# Shaping a minibinder for the flagellar protein FlbD

The starting design is an 82-residue minibinder that lays a short strand along a strand of its target and rests helices against a target helix. The target is the flagellar protein FlbD from Bacillota, or possibly one domain of it.

Target sequence: MVELTNMNGVAFVLNSNLIETIELIPETKVTTTTGKYFLVKEKPEEIVQKVIVYNRKIFQNVIRTL

Starting binder: GKSSAYINLFKEVAKDLIEFLKEILESIIDTKGLEENDDVKEILKMLKEFQNIIETGDPKEAMEYFFEIKERVIRFLKQLSQ

Computed backbone of the complex, before any changes:
Amino acid sequence: MVELTNMNGVAFVLNSNLIETIELIPETKVTTTTGKYFLVKEKPEEIVQKVIVYNRKIFQNVIRTL
Amino acid sequence: GKSSAYINLFKEVAKDLIEFLKEILESIIDTKGLEENDDVKEILKMLKEFQNIIETGDPKEAMEYFFEIKERVIRFLKQLSQ
């Protein structure tokens, strides 16, 4: 899951497992595995970091129970 | 755009998580003395194989194998917590 901001400044949540590609042209274009796309305010590297942090946190939560 | 402006999200996230999971496993091995544990050996082998698949394999199969690795690691960690 990743929170993104559309070109109107409205936040929305996208299932990051659906994201296939991210391009800068010149806005950030997020294309899903279904072929749907979103134009967002976040830069490509910011989106990658958000998804990385989310995925790491899944394992960190499990480790905490050790 | 340029290659740096075109990102395959799965490949970027998976590269980070492989290294992160290796670090987690090494810390657990050292803390609990599990160097010869069969589950640990299996998971490390899966991570090594995945590194090869992500570069050369079919993207759909790579994503499915990565999901299997995540589930396998979570199952192992939960078994340790009992």

Every structure and binding effect described here comes from computation, and none from measurement.

Binder residues Ala5, Ile7 and Leu9 form backbone hydrogen bonds with target Leu24, Ile22 and Glu20, respectively. The binder's first helix runs across target Val51, Ile52 and Asn55, and its Asp16 makes a salt bridge with target Arg56. Farther along, the binder's first and third helices share a hydrophobic stretch formed by target Phe59, Val62, Ile63 and Leu66. Each round makes replacements in the running best binder, initially this one.

## Round 1

What does Ile24→Leu/Leu77→Ala do? It underperforms the starting design in silico. Binder Leu24 still meets target Ile63, but Ala77 only grazes target Val62, which leucine covered, and binder Ile74 leaves target Phe59. Lost hydrophobic coverage is a plausible cause, though the replacements cannot be judged separately.

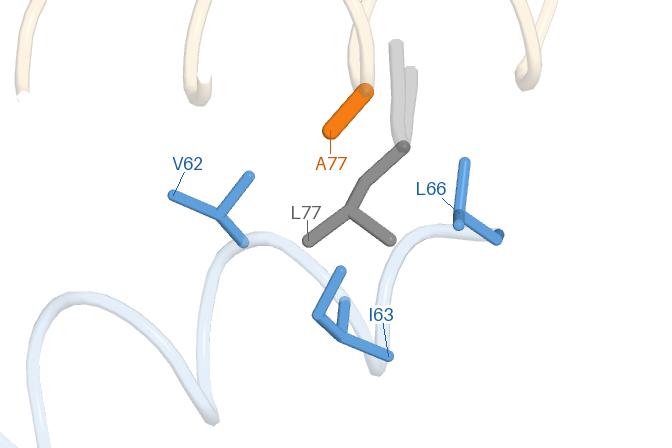
Leu77→Ala, with the old side chain in gray, the new one in orange and target Val62, Ile63 and Leu66 in blue. Here and below, any dashes link polar atoms that lie close in one sampled model; some don't hold up in repeat predictions, and the text doesn't count them.

## Round 2

Does the hydroxyl added by Phe20→Tyr matter? The variant performs about the same in silico, so phenylalanine stays. Tyrosine still lies against target Arg56 and exchanges packing with target Gln60 for a hydrogen bond. That bond may simply offset the cost of taking polar groups away from water.

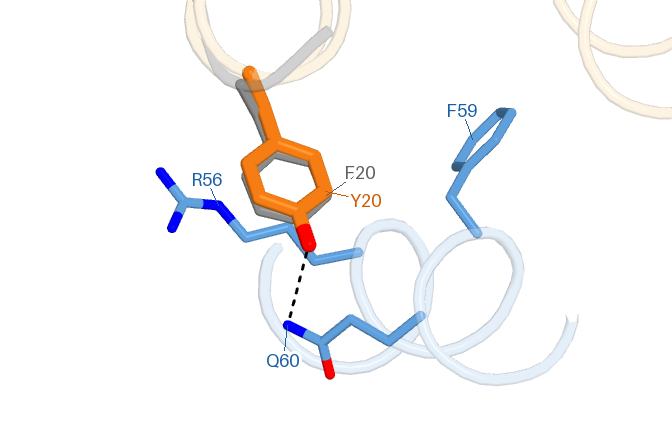
Phe20→Tyr beside target Arg56, Phe59 and Gln60.

## Round 3

How does Leu9→Phe fare? In silico, it underperforms the running best. The ring keeps leucine's contacts with target Ile19, Ile22, Val48 and Val51, but the backbone hydrogen bond to target Glu20 disappears, and binder Ile7 loses target Val48. The larger side chain probably pushes the neighboring backbone out of position.

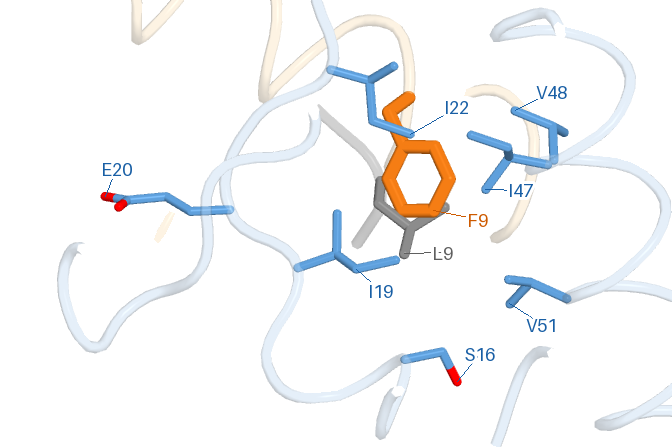
Leu9→Phe among target Ile19, Glu20, Ile22, Val48 and Val51.

## Round 4

What follows when Lys70→Ile removes a charge? The design outperforms the running best in silico and takes its place. Isoleucine only brushes target Phe59, where lysine lay against it, but binder Leu77 gains target Ile63 and Leu66, and binder Lys78 also reaches that leucine. Other contacts fade, including those of binder Val73 and Ile74 with target Phe59. The third helix may settle better without a charge beside this hydrophobic surface.

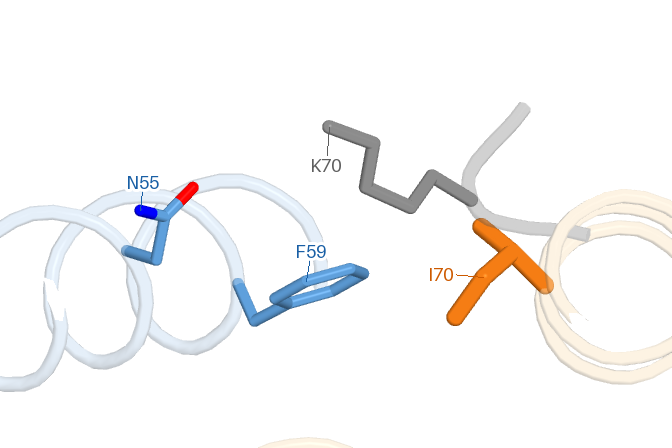
Lys70→Ile near target Asn55 and Phe59.

## Round 5

What comes of Ile7→Met/Val73→Met? The pair underperforms by a wide margin in silico. Binder Ile7 had a backbone hydrogen bond to target Ile22 and touched target Pro44 and Val48, whereas Met7 holds no lasting contact. Binder position 73 has none before or after. Beta-branched residues favor strands, so losing isoleucine may loosen the strand pairing.

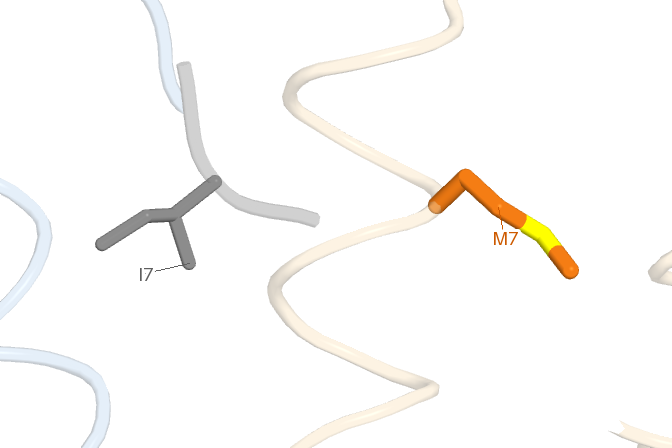
Ile7→Met, with the old binder laid onto the new pose and no target residue near enough to draw.

## Round 6

How does the binder respond to Ala5→Gly/Leu9→Phe? It underperforms heavily in silico. Both original residues made backbone hydrogen bonds with the target, but the variant has no reliable placement from which to read contacts. Flexible glycine may compound the problem seen with phenylalanine alone in round 3.

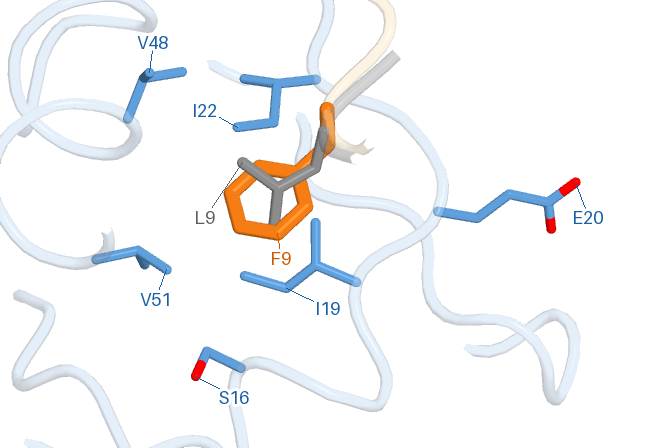
Leu9→Phe with target Ile19, Glu20, Ile22, Val48 and Val51.

## Round 7

Where does Lys60→Arg/Met63→Arg/Ile74→Leu lead? This combination outperforms the running best in silico, and all three replacements carry forward. Binder positions 60 and 63 make no persistent target contact in either form. Binder Ile74 only skimmed target Leu66, while Leu74 nestles against target Phe59 and Val62. Leucine's shape may suit that patch better, although the arginines could also contribute.

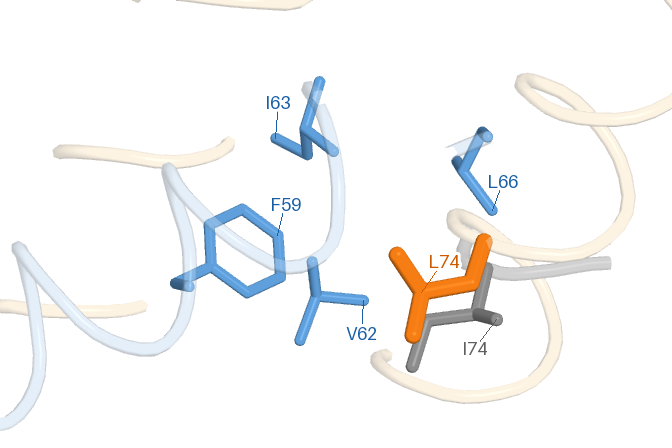
Ile74→Leu beside target Phe59, Val62, Ile63 and Leu66.

## Round 8

What is the effect of Tyr6→Arg/Leu17→Met? In silico the pair outperforms the running best, and both are kept. Binder Arg6 lies across target Thr21 and Glu23 as tyrosine did. Binder Met17 keeps target Asn55 and trades target Arg56 for Phe59, while binder Glu12 gains target Val48. A positive charge near glutamate could help, as could a flexible side chain reaching the aromatic ring.

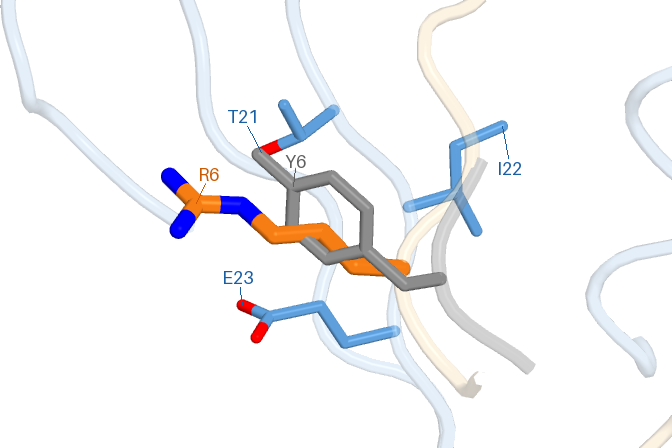
Tyr6→Arg over target Thr21, Ile22 and Glu23.

## Round 9

Does Ser81→Ala make a difference? The result is roughly level in silico, and serine remains. Either side chain makes only glancing contact with target Leu66, suggesting that the hydroxyl does little at this edge of the interface.

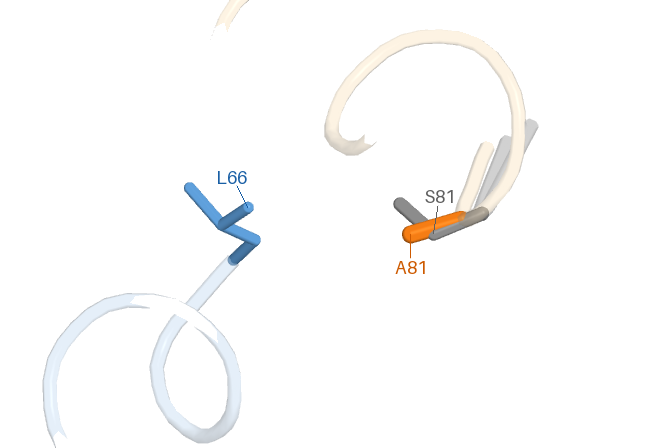
Ser81→Ala near target Leu66.

## Round 10

How does Ile7→Met/Asp16→Lys/Ile70→Arg compare with the running best? It underperforms greatly in silico. Binder Met7 retains the backbone bond to target Ile22 but loses target Val48. Binder Lys16 gives up the salt bridge to target Arg56, putting like charges near each other. Binder Arg70 adds hydrogen bonds to target Asn17 and Asn55, while binder Leu74 loses target Val62. Any of the replacements could share in the decline.

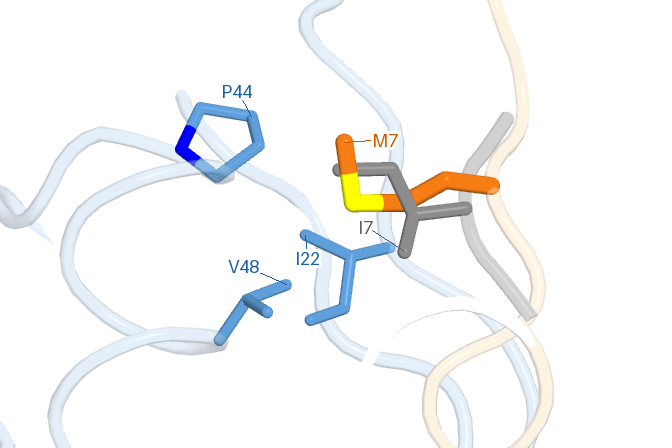
Ile7→Met beside target Ile22, Pro44 and Val48.

## Round 11

What happens with Leu21→Tyr/Leu74→Asn? The variant underperforms markedly in silico. Binder Tyr21 keeps leucine's contact with target Phe59, but Asn74 leaves that ring and scarcely reaches target Val62. Binder Met17 loses the ring too. A polar amide seems poorly suited to this patch, though the bulkier tyrosine may also disturb it.

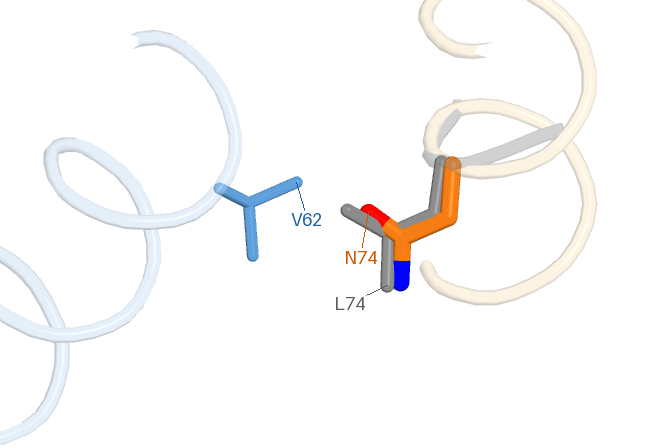
Leu74→Asn near target Val62, with the old binder laid onto the new pose.

## Round 12

What does Leu9→Gln/Met17→Ala/Glu23→Lys bring? By a large margin, it underperforms in silico. The binder adopts a different pose: its Gln9 sits at target Val62, away from leucine's pocket, and its residue 23 moves from the fringe of target Arg56 to target Ile19 and Glu20. Removing hydrophobic bulk at binder positions 9 and 17 plausibly frees it from the original site.

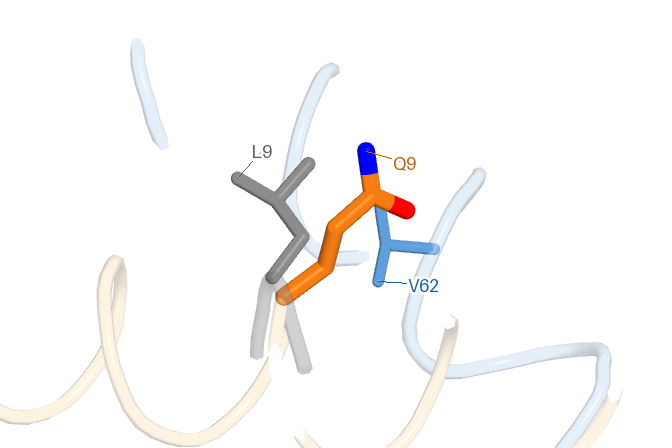
Leu9→Gln near target Val62, with the old binder superimposed on the new pose.

## Round 13

How does Ile70→Arg behave alone? It underperforms the running best in silico. Where isoleucine only brushed target Phe59, arginine lies against it and hydrogen-bonds to target Asn17 and Asn55. However, binder Val13, Ile24 and Leu74 lose target Asn55, Phe59 and Val62, respectively. Together with round 4, this suggests that a long, positive side chain here costs more in surrounding fit than its own contacts return.

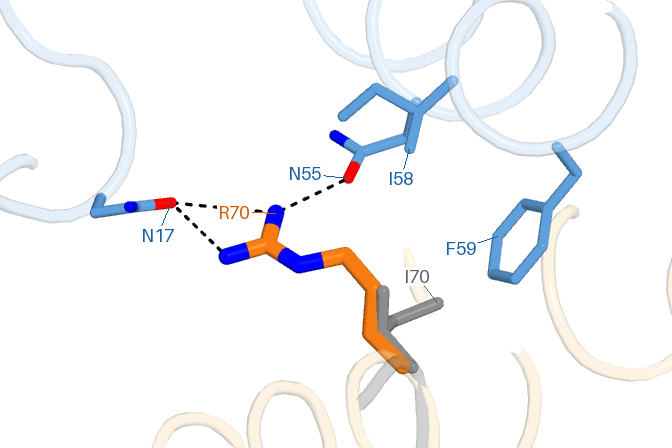
Ile70→Arg among target Asn17, Asn55, Ile58 and Phe59, with the old binder laid onto the new pose.

## Round 14

What changes with Lys78→Arg? In silico it about matches the running best, and it is not kept. Arginine rests more fully on target Leu66 than lysine does, but extra contact at this rim appears to count for little.

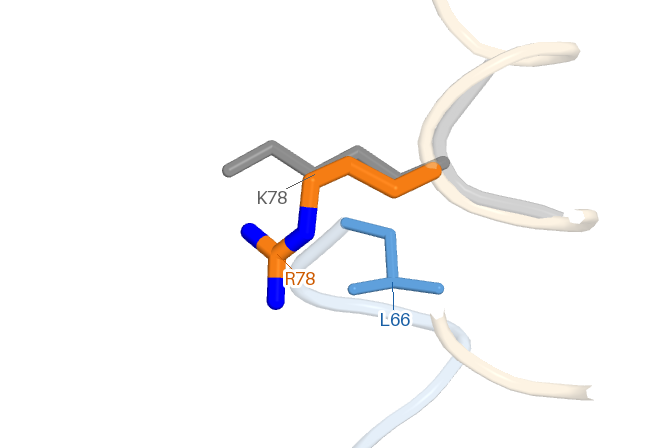
Lys78→Arg beside target Leu66.

## Round 15

How does Asn8→Ser/Asp16→Lys/Leu77→Phe turn out? The trio underperforms in silico. Binder position 8 stays at the fringe of target Glu20, and Phe77 keeps target Ile63 while adding target Phe59. Binder Lys16 again forfeits the salt bridge with target Arg56, and binder Ile7 slips off target Pro44 and Val48. The charge reversal is a reasonable suspect, but it is not isolated.

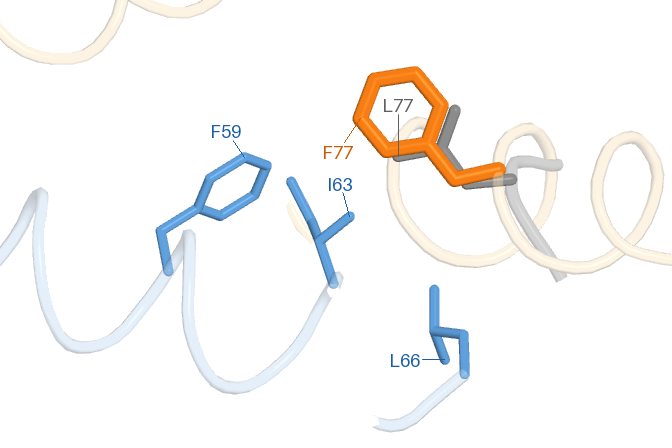
Leu77→Phe with target Phe59, Ile63 and Leu66.

## Round 16

What results from Glu23→Gln/Ile70→Arg/Val73→Met? Set against the running best, it underperforms in silico. Binder Gln23 loses a faint contact with target Arg56, and Met73 sits closer against target Phe59. Binder Arg70 bonds to target Asn17 and Asn55, with the same losses elsewhere as in round 13, so arginine may explain much of the result.

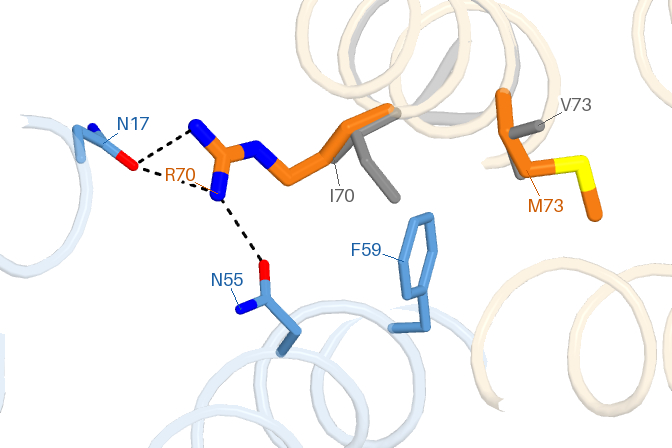
Ile70→Arg/Val73→Met near target Asn17, Asn55 and Phe59, with the old binder overlaid on the new pose.

## Round 17

What does Asn8→Ser do by itself? Performance is essentially unchanged in silico, and asparagine stays. Both residues hardly reach target Glu20, though with serine binder Ile7 loses target Val48. The decline in round 15 therefore more likely came from its other replacements.

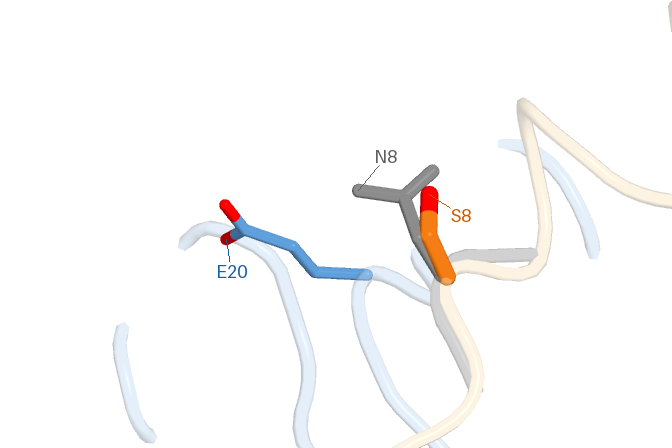
Asn8→Ser next to target Glu20.

## Round 18

Does the charge removed by Arg6→Gln matter? The two designs are about even in silico, so arginine remains. Glutamine covers target Thr21 and Glu23 just as arginine does. A positive charge thus seems unnecessary here, which hints that the gain in round 8 came from binder Met17 or from removing tyrosine.

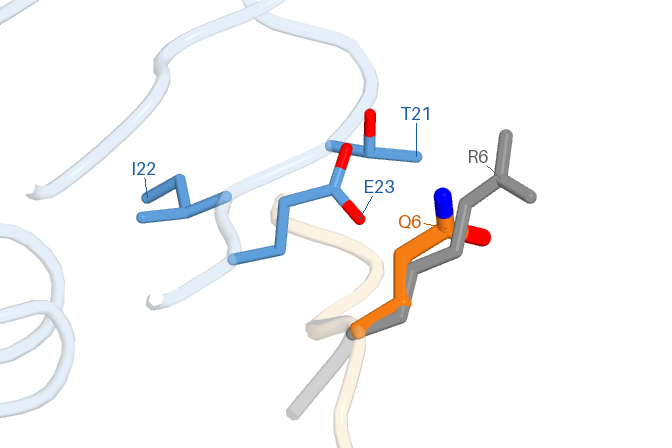
Arg6→Gln over target Thr21, Ile22 and Glu23.

## Round 19

How does Phe20→Glu/Lys41→Leu perform? It underperforms the running best in silico. Binder position 41 has no lasting target contact either way. Binder Glu20 still touches target Arg56 and hydrogen-bonds to target Gln60, but loses phenylalanine's contact with target Phe59. Tyrosine made a similar bond without penalty in round 2, so the missing ring is a likely cause, although Leu41 could affect the binder's fold.

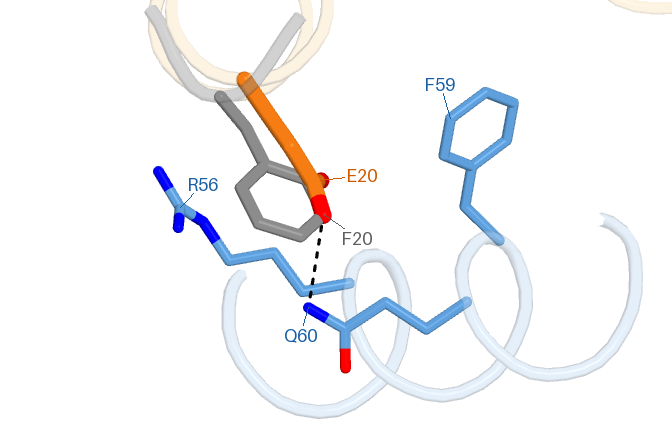
Phe20→Glu beside target Arg56, Phe59 and Gln60.

## The final design and what FlbD wants

The overall best is the design from round 8, carrying Tyr6→Arg/Leu17→Met/Lys60→Arg/Met63→Arg/Lys70→Ile/Ile74→Leu. It far outperforms the starting design in silico, and its interface is predicted with confidence.

Final binder: GKSSARINLFKEVAKDMIEFLKEILESIIDTKGLEENDDVKEILKMLKEFQNIIETGDPREAREYFFEIIERVLRFLKQLSQ

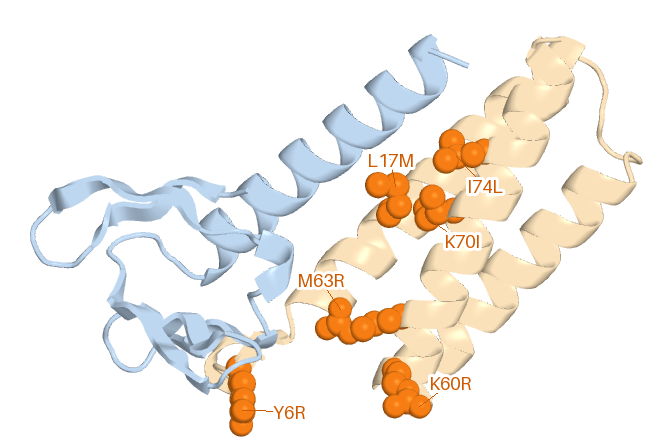
The whole final complex, with the target in pale blue, the binder in pale orange and side chains that differ from the start as orange spheres.

The predictions favor a binder that pairs its backbone with target Glu20, Ile22 and Leu24 and backs that pairing with well-fitted aliphatic side chains. These are isoleucine at binder position 7, against target Pro44 and Val48, and leucine at position 9, among target Ile19, Val48 and Val51. Designs with methionine at 7, or phenylalanine or glutamine at 9, all fare worse, though only phenylalanine is tested alone.

Along the target helix, the predictions favor binder Asp16 opposite target Arg56, an aromatic ring at binder position 20, and hydrophobic cover around target Phe59 from binder Met17, Leu21, Ile24 and Leu74. Binder Leu74 and Leu77 extend that cover over target Val62 and Ile63. Much of this evidence comes from combined replacements, but binder position 70 is tested directly, and isoleucine is preferred there to both lysine and arginine.

Binder positions 6, 8, 78 and 81 tolerate the single replacements tried. The predictions argue against positive charge at binder position 70 and probably at 16, and against exchanging the hydrophobic anchors for small or strongly polar residues. On this target they favor preserving strand pairing and hydrophobic fit over adding side-chain hydrogen bonds.